Mutations in a Minibinder for a DUF493 Domain-Containing Protein

The target is a DUF493 domain-containing protein from Sporocytophaga.

Target sequence: MEDKKFKGLQERLEKLSWPSIYMFKFIVPTEKEKELVDIFEGRITEKKYSQKGNYVSVTSTFAVESGDSVLHYYKEASKIEGVVAL

Starting binder sequence: MSEEEREVKEKVDAVVEQTEGEEDSGEPPVVIFSDAMRRDRKMLLFARKYLRRALKKNRKKRVRRVLRAFLRAVEEELQ

Here is the predicted structure of the unmutated complex.
Amino acid sequence: MEDKKFKGLQERLEKLSWPSIYMFKFIVPTEKEKELVDIFEGRITEKKYSQKGNYVSVTSTFAVESGDSVLHYYKEASKIEGVVAL
Amino acid sequence: MSEEEREVKEKVDAVVEQTEGEEDSGEPPVVIFSDAMRRDRKMLLFARKYLRRALKKNRKKRVRRVLRAFLRAVEEELQ
Repeated sequence: MEDKKFKGLQERLEKLSWPSIYMFKFIVPTEKEKELVDIFEGRITEKKYSQKGNYVSVTSTFAVESGDSVLHYYKEASKIEGVVAL
Repeated sequence: MSEEEREVKEKVDAVVEQTEGEEDSGEPPVVIFSDAMRRDRKMLLFARKYLRRALKKNRKKRVRRVLRAFLRAVEEELQ
């Protein structure tokens, strides 16, 4: 079931009130940075490159209307090869 | 070492590095990785190997908490 890996996230989102300011943090290979930034439509609050320069951490913080909207961003980001959502 | 294994090792190293510089947000960590990795048992086995090694080496509480969450997510996929 495709939603199994998101079960823990879904349970945590159910404990929050909506709308809410949510902080997304993702690590991707540097060559995948644009794909990740495009998902958030440029709403990036912080970027930090690894010392080797092969990975970038991208933080996007903004008001999100629902837990389902948060889950949508995680599902889209999960399609990026090499991504880790924190 | 294969290229795939090296990529996983470097990913774990990057997670440690990026987490070391973070302040404690108080939120429980939820670690989710790519669909490609989830479907690749070899990558999951490499991830388990290097996450276990990283837990032995790292002492910072925040880093350890993130590594344990990552390891738990990997182990759930291996079941």

Every structure and every effect on binding described here was computed, not measured in an experiment.

Trial 1. The starting design served as the first template, and four mutations were made together: A14G and V15I in helix 1, and P29V and V30A in the loop after it. In the template, Ala14 packed against the target's Tyr55, Val15 against its Ile27 and Val30 against its Leu9, while Pro29 only grazed its Arg12. With all four mutations, this binder was predicted to grip the target far worse, so the template was kept. The model gave no reliable placement for the new side chains, so their contacts cannot be read. Glycine tends to loosen helices, which may have contributed, but no single mutation can be blamed.

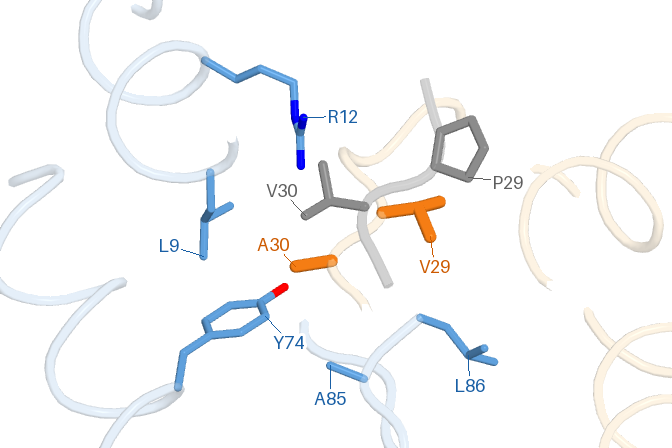
Close-up of V30A and P29V near target residues Leu9, Arg12, Tyr74, Ala85 and Leu86, with the old side chains gray, the new ones orange and the target's residues blue. Throughout, dashed lines are the polar contacts of just the one model drawn; only those that persist from model to model count as bonds in the text.

Trial 2. The pair here was S34N, in the loop before helix 2, and R38I, within helix 2. Ser34 packed on the target's Glu81 and paired backbone to backbone with its Val83. Arg38 lay against the target's Lys5, a residue of like charge. Applied to this binder, the pair was predicted to be detrimental to binding, and the template stood. Asn34 kept the Val83 pairing and added hydrogen bonds to the backbones of the target's Ser78 and Gly82, but Ile38 found no lasting contact. Elsewhere, the binder's Glu10 lost its salt bridge with the target's Lys52. Losing the polar side chain beside Lys5 may have mattered, though the two mutations were not separated.

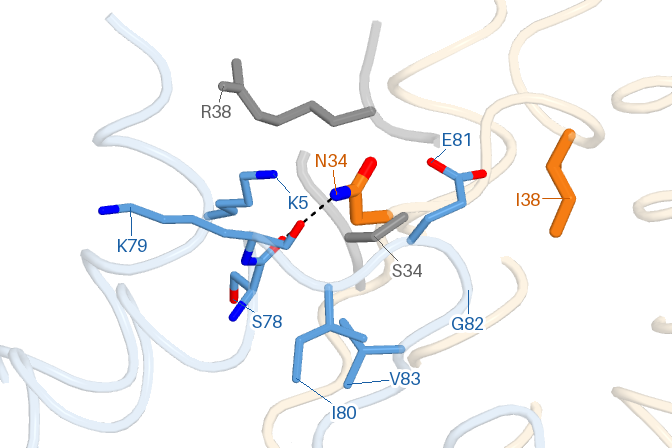
Close-up of S34N and R38I near target residues Lys5, Ser78, Lys79, Ile80, Glu81, Gly82 and Val83.

Trial 3. K11L in helix 1 was combined with P28E in the following loop. Lys11 packed on the target's Tyr55, Gly82 and Val84, and the backbone of Pro28 hydrogen-bonded to its Arg12. Introducing both mutations was predicted to raise binding to the target, and both were carried into a new template. Leu11 still packed on Tyr55 and Val84, and Glu28 kept the backbone bond to Arg12. A likely reason is that a greasy leucine suits the aromatic ring of Tyr55 and the nonpolar Val84 better than a charged lysine does, although P28E may have shared in the gain.

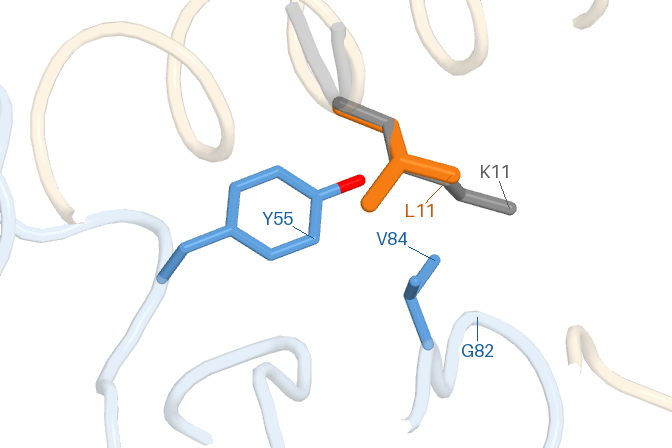
Close-up of K11L near target residues Tyr55, Gly82 and Val84.

Trial 4. Two loop mutations were tested, V30E and S34V. In the new template Val30 packed on the target's Arg12, while Ser34 held Glu81 and the backbone pairing with Val83. With V30E and S34V, the predicted affinity of the binder for the target fell sharply, and the template was retained. Glu30 formed a salt bridge with Arg12 and packed on the target's Leu9 and Tyr74. Val34 touched Glu81, Gly82 and Val83 but no longer made the backbone pairing, and the binder's Asp35 lost its salt bridge with the target's Lys5. Those lost polar links may have outweighed the new one.

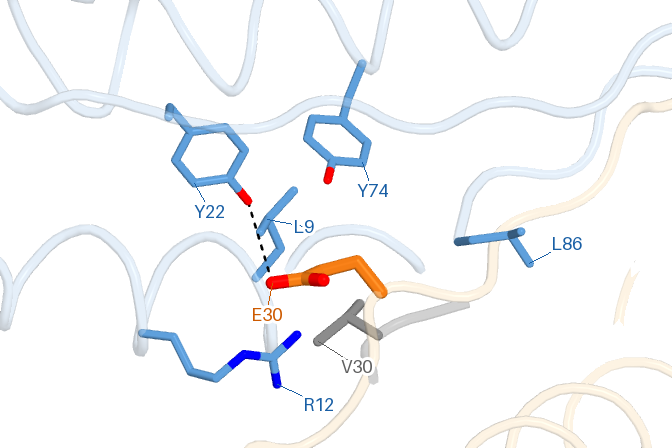
Close-up of V30E near target residues Leu9, Arg12, Tyr22, Tyr74 and Leu86.

Trial 5. V15I in helix 1 was paired with S34D in the loop. Val15 packed on the target's Ile27, and Ser34 made the same contacts as before. With these two mutations, this binder was expected to grip the target far worse, and neither was kept. Ile15 packed on the target's Val84 instead of Ile27. Asp34 kept the Val83 pairing and gained a hydrogen bond to the backbone of Gly82, yet it also sat against Glu81. Two negative charges side by side may have been part of the cost.

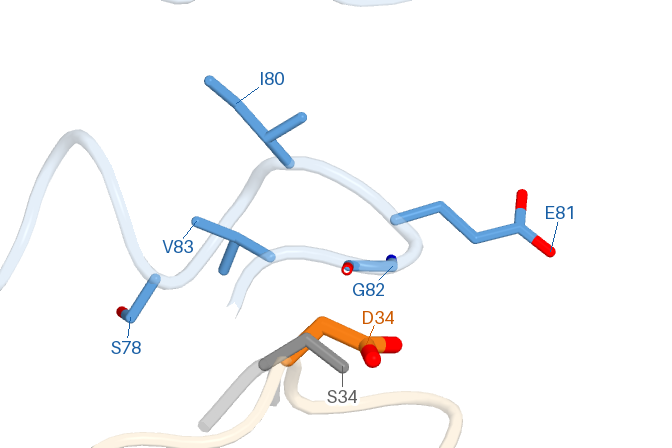
Close-up of S34D near target residues Ser78, Ile80, Glu81, Gly82 and Val83.

Trial 6. E10Q and E17I both fell in helix 1. Glu10 hydrogen-bonded to the target's Asn54. Glu17 packed on the target's Ser50 and Gln51, and its side chain bonded to the backbone of Gln51. Applied to this binder, the two mutations were predicted to be strongly detrimental to binding, and the template was unchanged. Gln10 kept its bond to Asn54, but Ile17 settled on nothing. Isoleucine has no polar group with which to replace the lost hydrogen bond, a plausible reason for much of the drop.

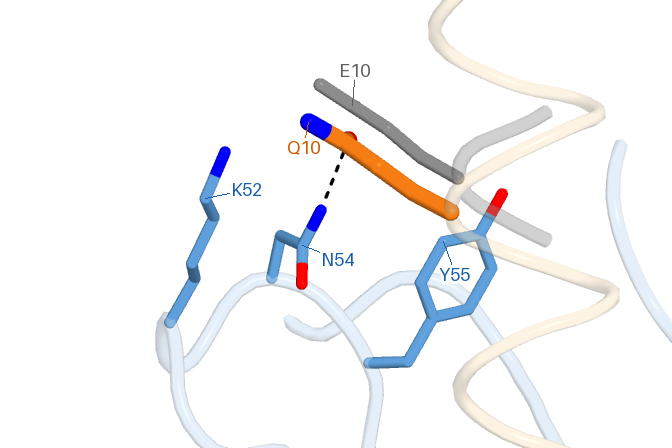
Close-up of E10Q near target residues Lys52, Asn54 and Tyr55.

Trial 7. A14Q and V15L changed neighboring helix 1 positions. Ala14 packed on the target's Tyr55 and Val15 on its Ile27. Introducing both was predicted to lower binding to the target greatly, so the template stayed. Gln14 left Tyr55, packed on the target's Ile27 and Ser50, and hydrogen-bonded to the backbone of Lys48. Leu15 packed on Ile27 and Leu86. Meanwhile the binder's Glu17 lost its contacts with Ser50 and Gln51. The larger glutamine may have disturbed that part of the helix, since the new contacts alone would not suggest such a drop.

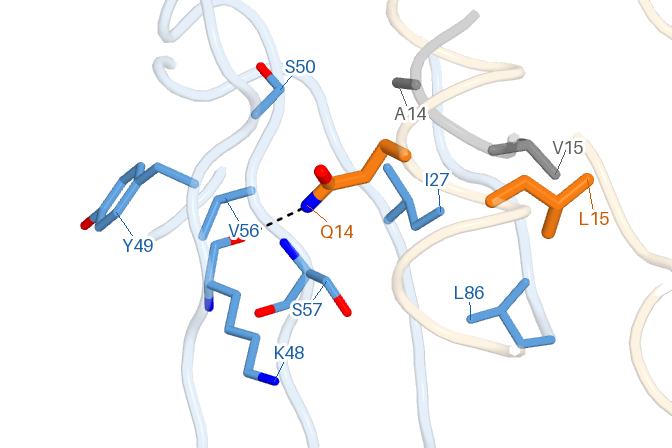
Close-up of A14Q and V15L near target residues Ile27, Lys48, Tyr49, Ser50, Val56, Ser57 and Leu86.

Trial 8. E10L and E17P returned to two helix 1 glutamates, one bonded to the target's Asn54 and the other resting on its Ser50 and Gln51. With E10L and E17P, the computed affinity of the binder for the target fell steeply, and the template remained. Leu10 packed on Asn54 and Tyr55, whereas Pro17 made no stable contact. Proline commonly disrupts helices, so E17P is a reasonable suspect, though not an isolated one.

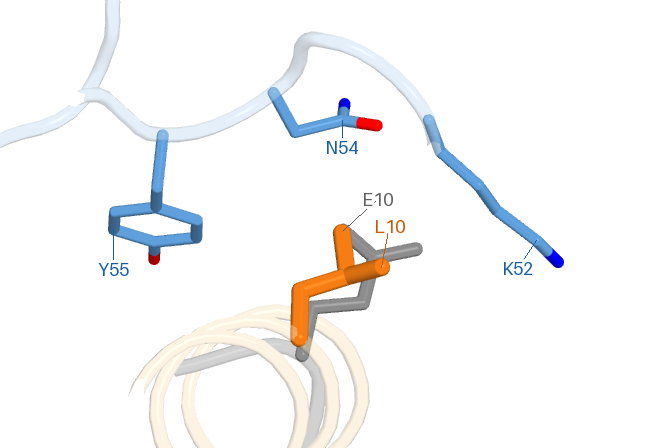
Close-up of E10L near target residues Lys52, Asn54 and Tyr55.

Trial 9. L11V in helix 1 accompanied V30E in the loop. Leu11 packed on the target's Tyr55 and Val84, and Val30 on its Arg12. With this pair, the binder was predicted to grip the target about the same, and the template was kept. The smaller Val11 held only Tyr55. Glu30 formed a salt bridge with Arg12 and packed on the target's Gly8 and Leu9. That charge pairing may have offset the slimmer contact at position 11.

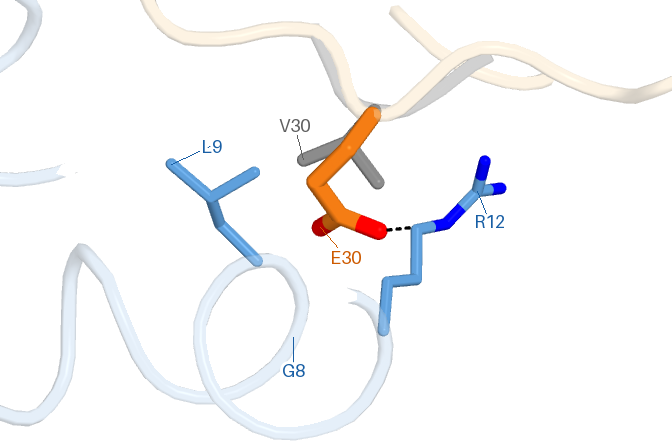
Close-up of V30E near target residues Gly8, Leu9 and Arg12.

Trial 10. L11T and Q18K were both in helix 1. Leu11 packed on Tyr55 and Val84 of the target. Gln18 packed on the target's Ile27, Lys48 and Ser57, and its side chain bonded to the backbone of Lys48. Applied to this binder, the mutations were predicted to be detrimental to binding, and the template held. Thr11 hydrogen-bonded to Tyr55 and packed on Val84. Lys18 bonded to Ser57 and packed on Lys25, Ile27 and Leu86. Placing another positive charge near the target's Lys25 and Lys48 probably did not help.

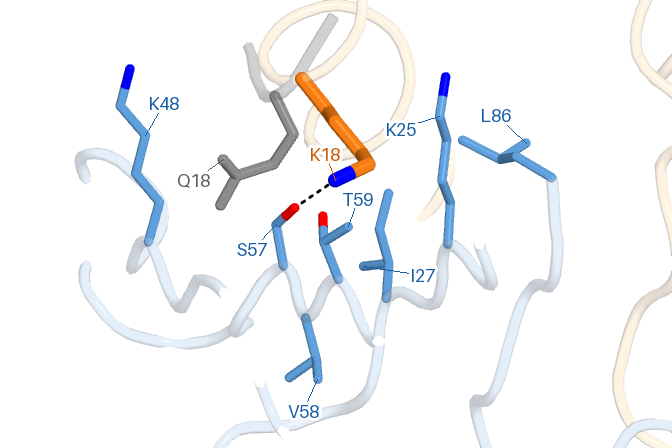
Close-up of Q18K near target residues Lys25, Ile27, Lys48, Ser57, Val58, Thr59 and Leu86.

Trial 11. Two aromatic residues were introduced, Q18F in helix 1 and I32F in the loop. Gln18 had the contacts just described. Ile32 packed on the target's Lys5, Phe6 and Tyr74 and paired backbone to backbone with Ala85. Introducing both was predicted to leave binding to the target intact, without improving it, so neither was adopted. Phe18 spread over Ile27, Lys48, Tyr49, Ser50, Tyr55, Val56 and Ser57, and Phe32 kept its pairing while adding Leu9. The wider contact might have been offset by the loss of Gln18's hydrogen bond.

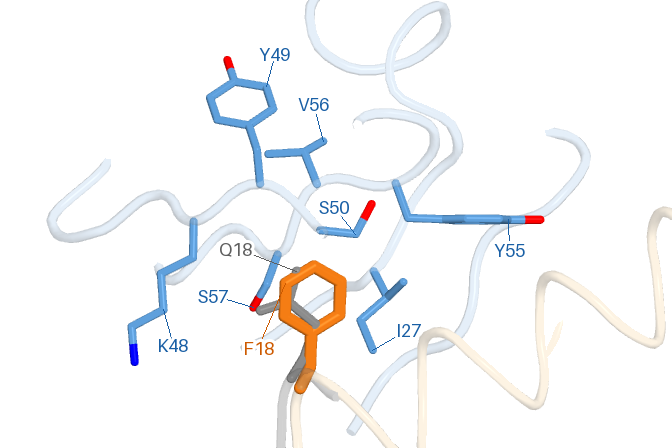
Close-up of Q18F near target residues Ile27, Lys48, Tyr49, Ser50, Tyr55, Val56 and Ser57.

Trial 12. Four mutations were combined: E10T, L11Y and E17L in helix 1, and S34T in the loop. The old residues held, in turn, the target's Asn54; Tyr55 and Val84; Ser50 and Gln51; and Glu81 and Val83. With all four, the predicted affinity of the binder for the target dropped heavily, and the template was retained. The modelled placement was too uncertain to show what the new residues did. Removing two negative charges from a helix that faces target lysines may have hurt, but the four effects cannot be untangled.

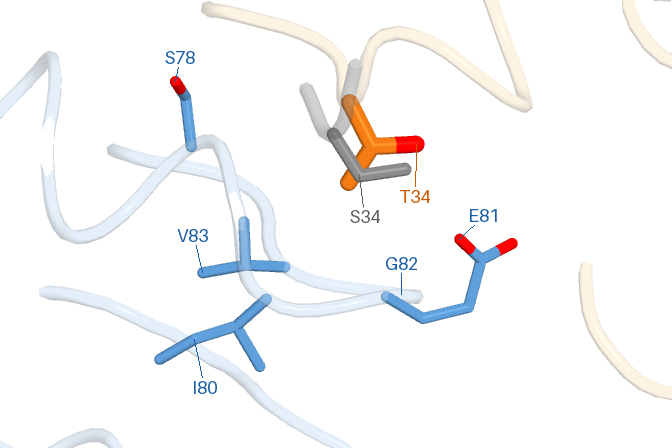
Close-up of S34T near target residues Ser78, Ile80, Glu81, Gly82 and Val83.

Trial 13. E17K in helix 1 and E28K in the loop each reversed a charge. Glu17 rested on the target's Ser50 and Gln51, and the backbone of Glu28 bonded to its Arg12. With both mutations, this binder was predicted to grip the target worse, and the template stayed. Lys17 came only fleetingly near the target's Lys48, and Lys28 only skimmed Arg12. The binder's Ala14 also lost Tyr55. Positive side chains facing positive ones offer a simple explanation.

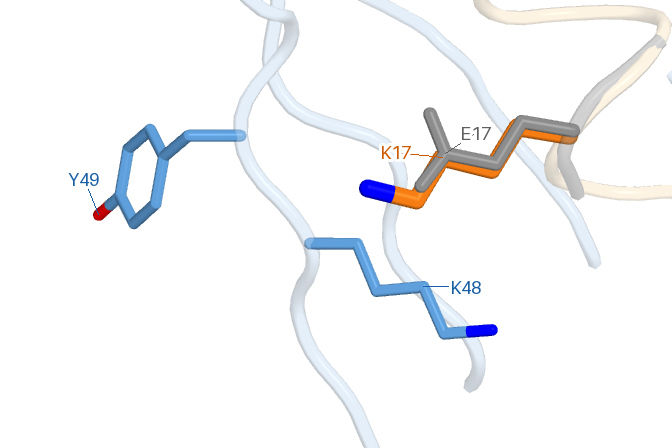
Close-up of E17K near target residues Lys48 and Tyr49, with the old binder laid onto the new pose.

Trial 14. Four mutations were made: E4L and Q18E in helix 1, V30L in the loop and R39E in helix 2. Glu4 and Arg39 had no steady contact with the target, Gln18 lay over Ile27, Lys48 and Ser57, and Val30 packed on Arg12. Applied to this binder, the set was predicted to be beneficial for binding, and all four mutations entered the template. Glu18 formed salt bridges with the target's Lys25 and Lys48 and a hydrogen bond to Ser57. Leu30 packed on Leu9 and Tyr74, while Leu4 and Glu39 still touched nothing steadily. An acid between two lysines is a likely source of the gain, though it was not tested alone.

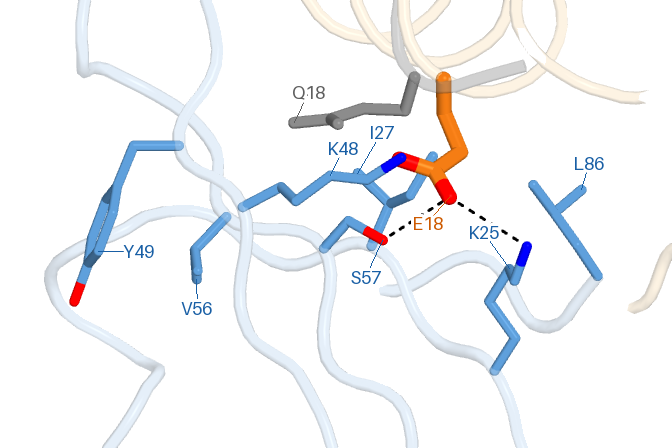
Close-up of Q18E near target residues Lys25, Ile27, Lys48, Tyr49, Val56, Ser57 and Leu86.

Trial 15. D35I in helix 2 was combined with V66A in helix 4. Asp35 formed a salt bridge with the target's Lys5, and it packed on and paired backbone to backbone with Ser78. Val66 sat at the fringe of Leu86. Introducing both was predicted to lower binding to the target severely, and the template was kept. Ile35 only brushed Val83, and Ala66 had no steady contact. An uncharged isoleucine cannot replace the salt bridge with Lys5, which probably explains part of the loss.

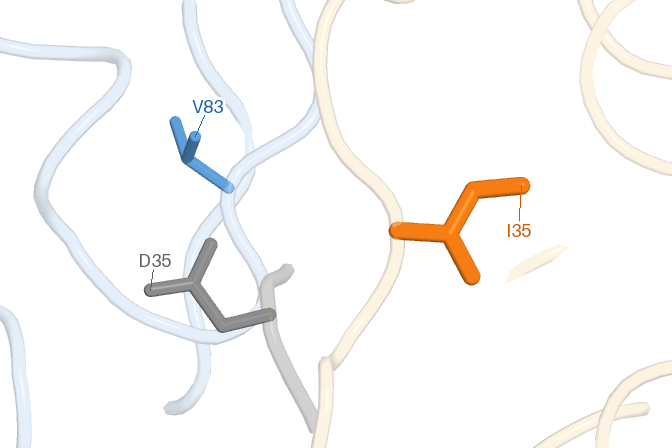
Close-up of D35I near target residue Val83, with the old binder laid onto the new pose.

Trial 16. F33I in the loop was joined by R38Q in helix 2. Phe33 had only slight contact with the target's Ser78, Val83 and Val84, and Arg38 still crowded Lys5 with a like charge. With F33I and R38Q, the predicted affinity of the binder for the target rose, and both mutations joined the template. Gln38 hydrogen-bonded to the target's Asp3 and Lys5, and the backbone of Ile33 bonded to Lys5. Replacing a like charge with a neutral polar group probably eased the fit, though F33I may also have contributed.

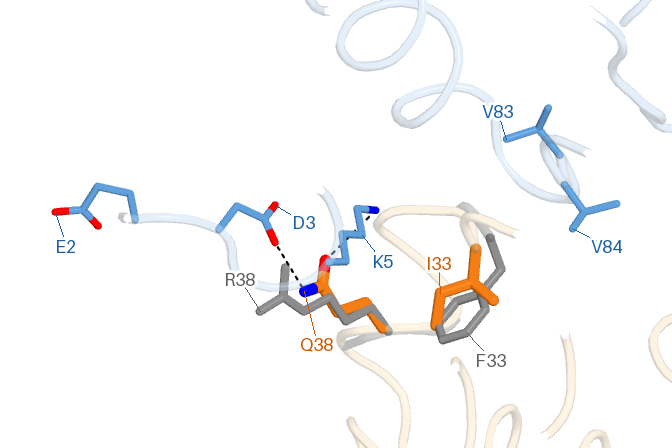
Close-up of R38Q and F33I near target residues Glu2, Asp3, Lys5, Val83 and Val84.

Trial 17. E10Q in helix 1 was tried with I33N in the loop. In this template Glu10 formed a salt bridge with the target's Lys52, bonded to Asn54 and packed on Tyr55, while the backbone of Ile33 bonded to Lys5. With this pair, the binder was predicted to grip the target worse, and the template was unchanged. Gln10 kept only the bond to Asn54, and Asn33 kept its backbone bond. Neutral glutamine cannot form the salt bridge with Lys52, a likely cause of the decline.

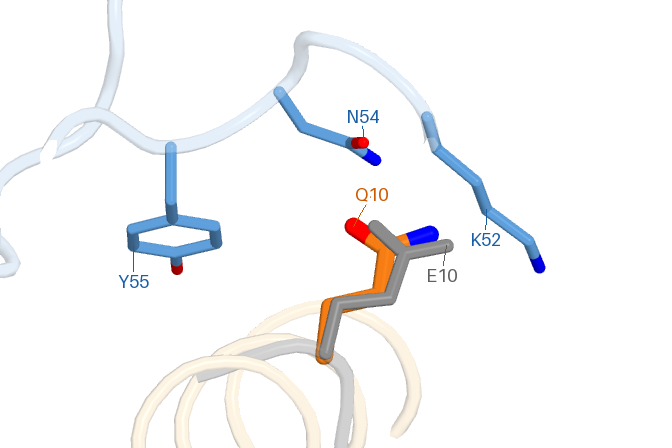
Close-up of E10Q near target residues Lys52, Asn54 and Tyr55.

The best design overall was the template from trial 16, carrying E4L, K11L, Q18E, P28E, V30L, F33I, R38Q and R39E. It was predicted to bind far better than the starting design.

Best binder sequence: MSELEREVKELVDAVVEETEGEEDSGEEPLVIISDAMQEDRKMLLFARKYLRRALKKNRKKRVRRVLRAFLRAVEEELQ

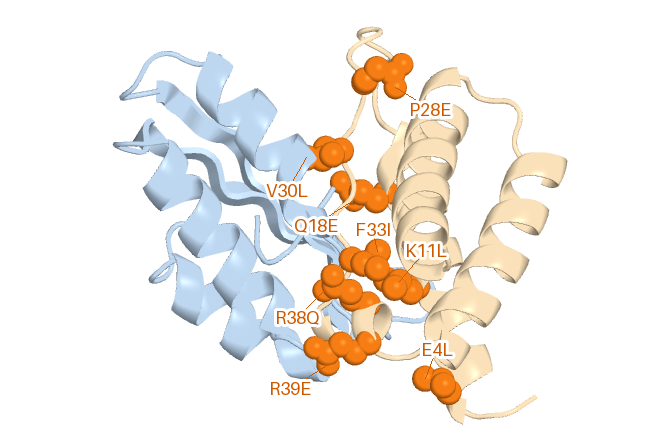
The whole final complex, with the target pale blue, the binder pale orange and the side chains that differ from the start shown as orange spheres.

What this target wants from a binder, as far as the predictions go, is an acidic helix 1 with a small greasy face. They favor glutamate at positions 10, 17 and 18, where it can meet the target's Lys52, its Ser50 and Gln51, and its Lys25 and Lys48. Every replacement of Glu17 came with a predicted loss, always alongside another mutation. Between these acids, position 11 favors leucine against Tyr55 and Val84, with valine perhaps tolerated, while alanine at 14 and valine at 15 were never improved upon.

In the loop, Ser34 is best left alone, since each substitute coincided with weaker predicted binding, even when the pairing with Val83 survived. Position 30 appears more forgiving: leucine was in a favored set, and glutamate gave mixed results. Ile32 fills a nonpolar pocket edge near Phe6 and Leu9, and phenylalanine there brought no clear gain. In helix 2, the predictions favor aspartate at 35 to hold Lys5 and a neutral polar glutamine at 38 beside it.

The things to avoid are added positive charge facing the target's lysines and Arg12, proline or glycine within helix 1, and greasy residues in place of the acids. Because the mutations were always tested in groups, each of these lessons is a lead to test singly, not a settled rule.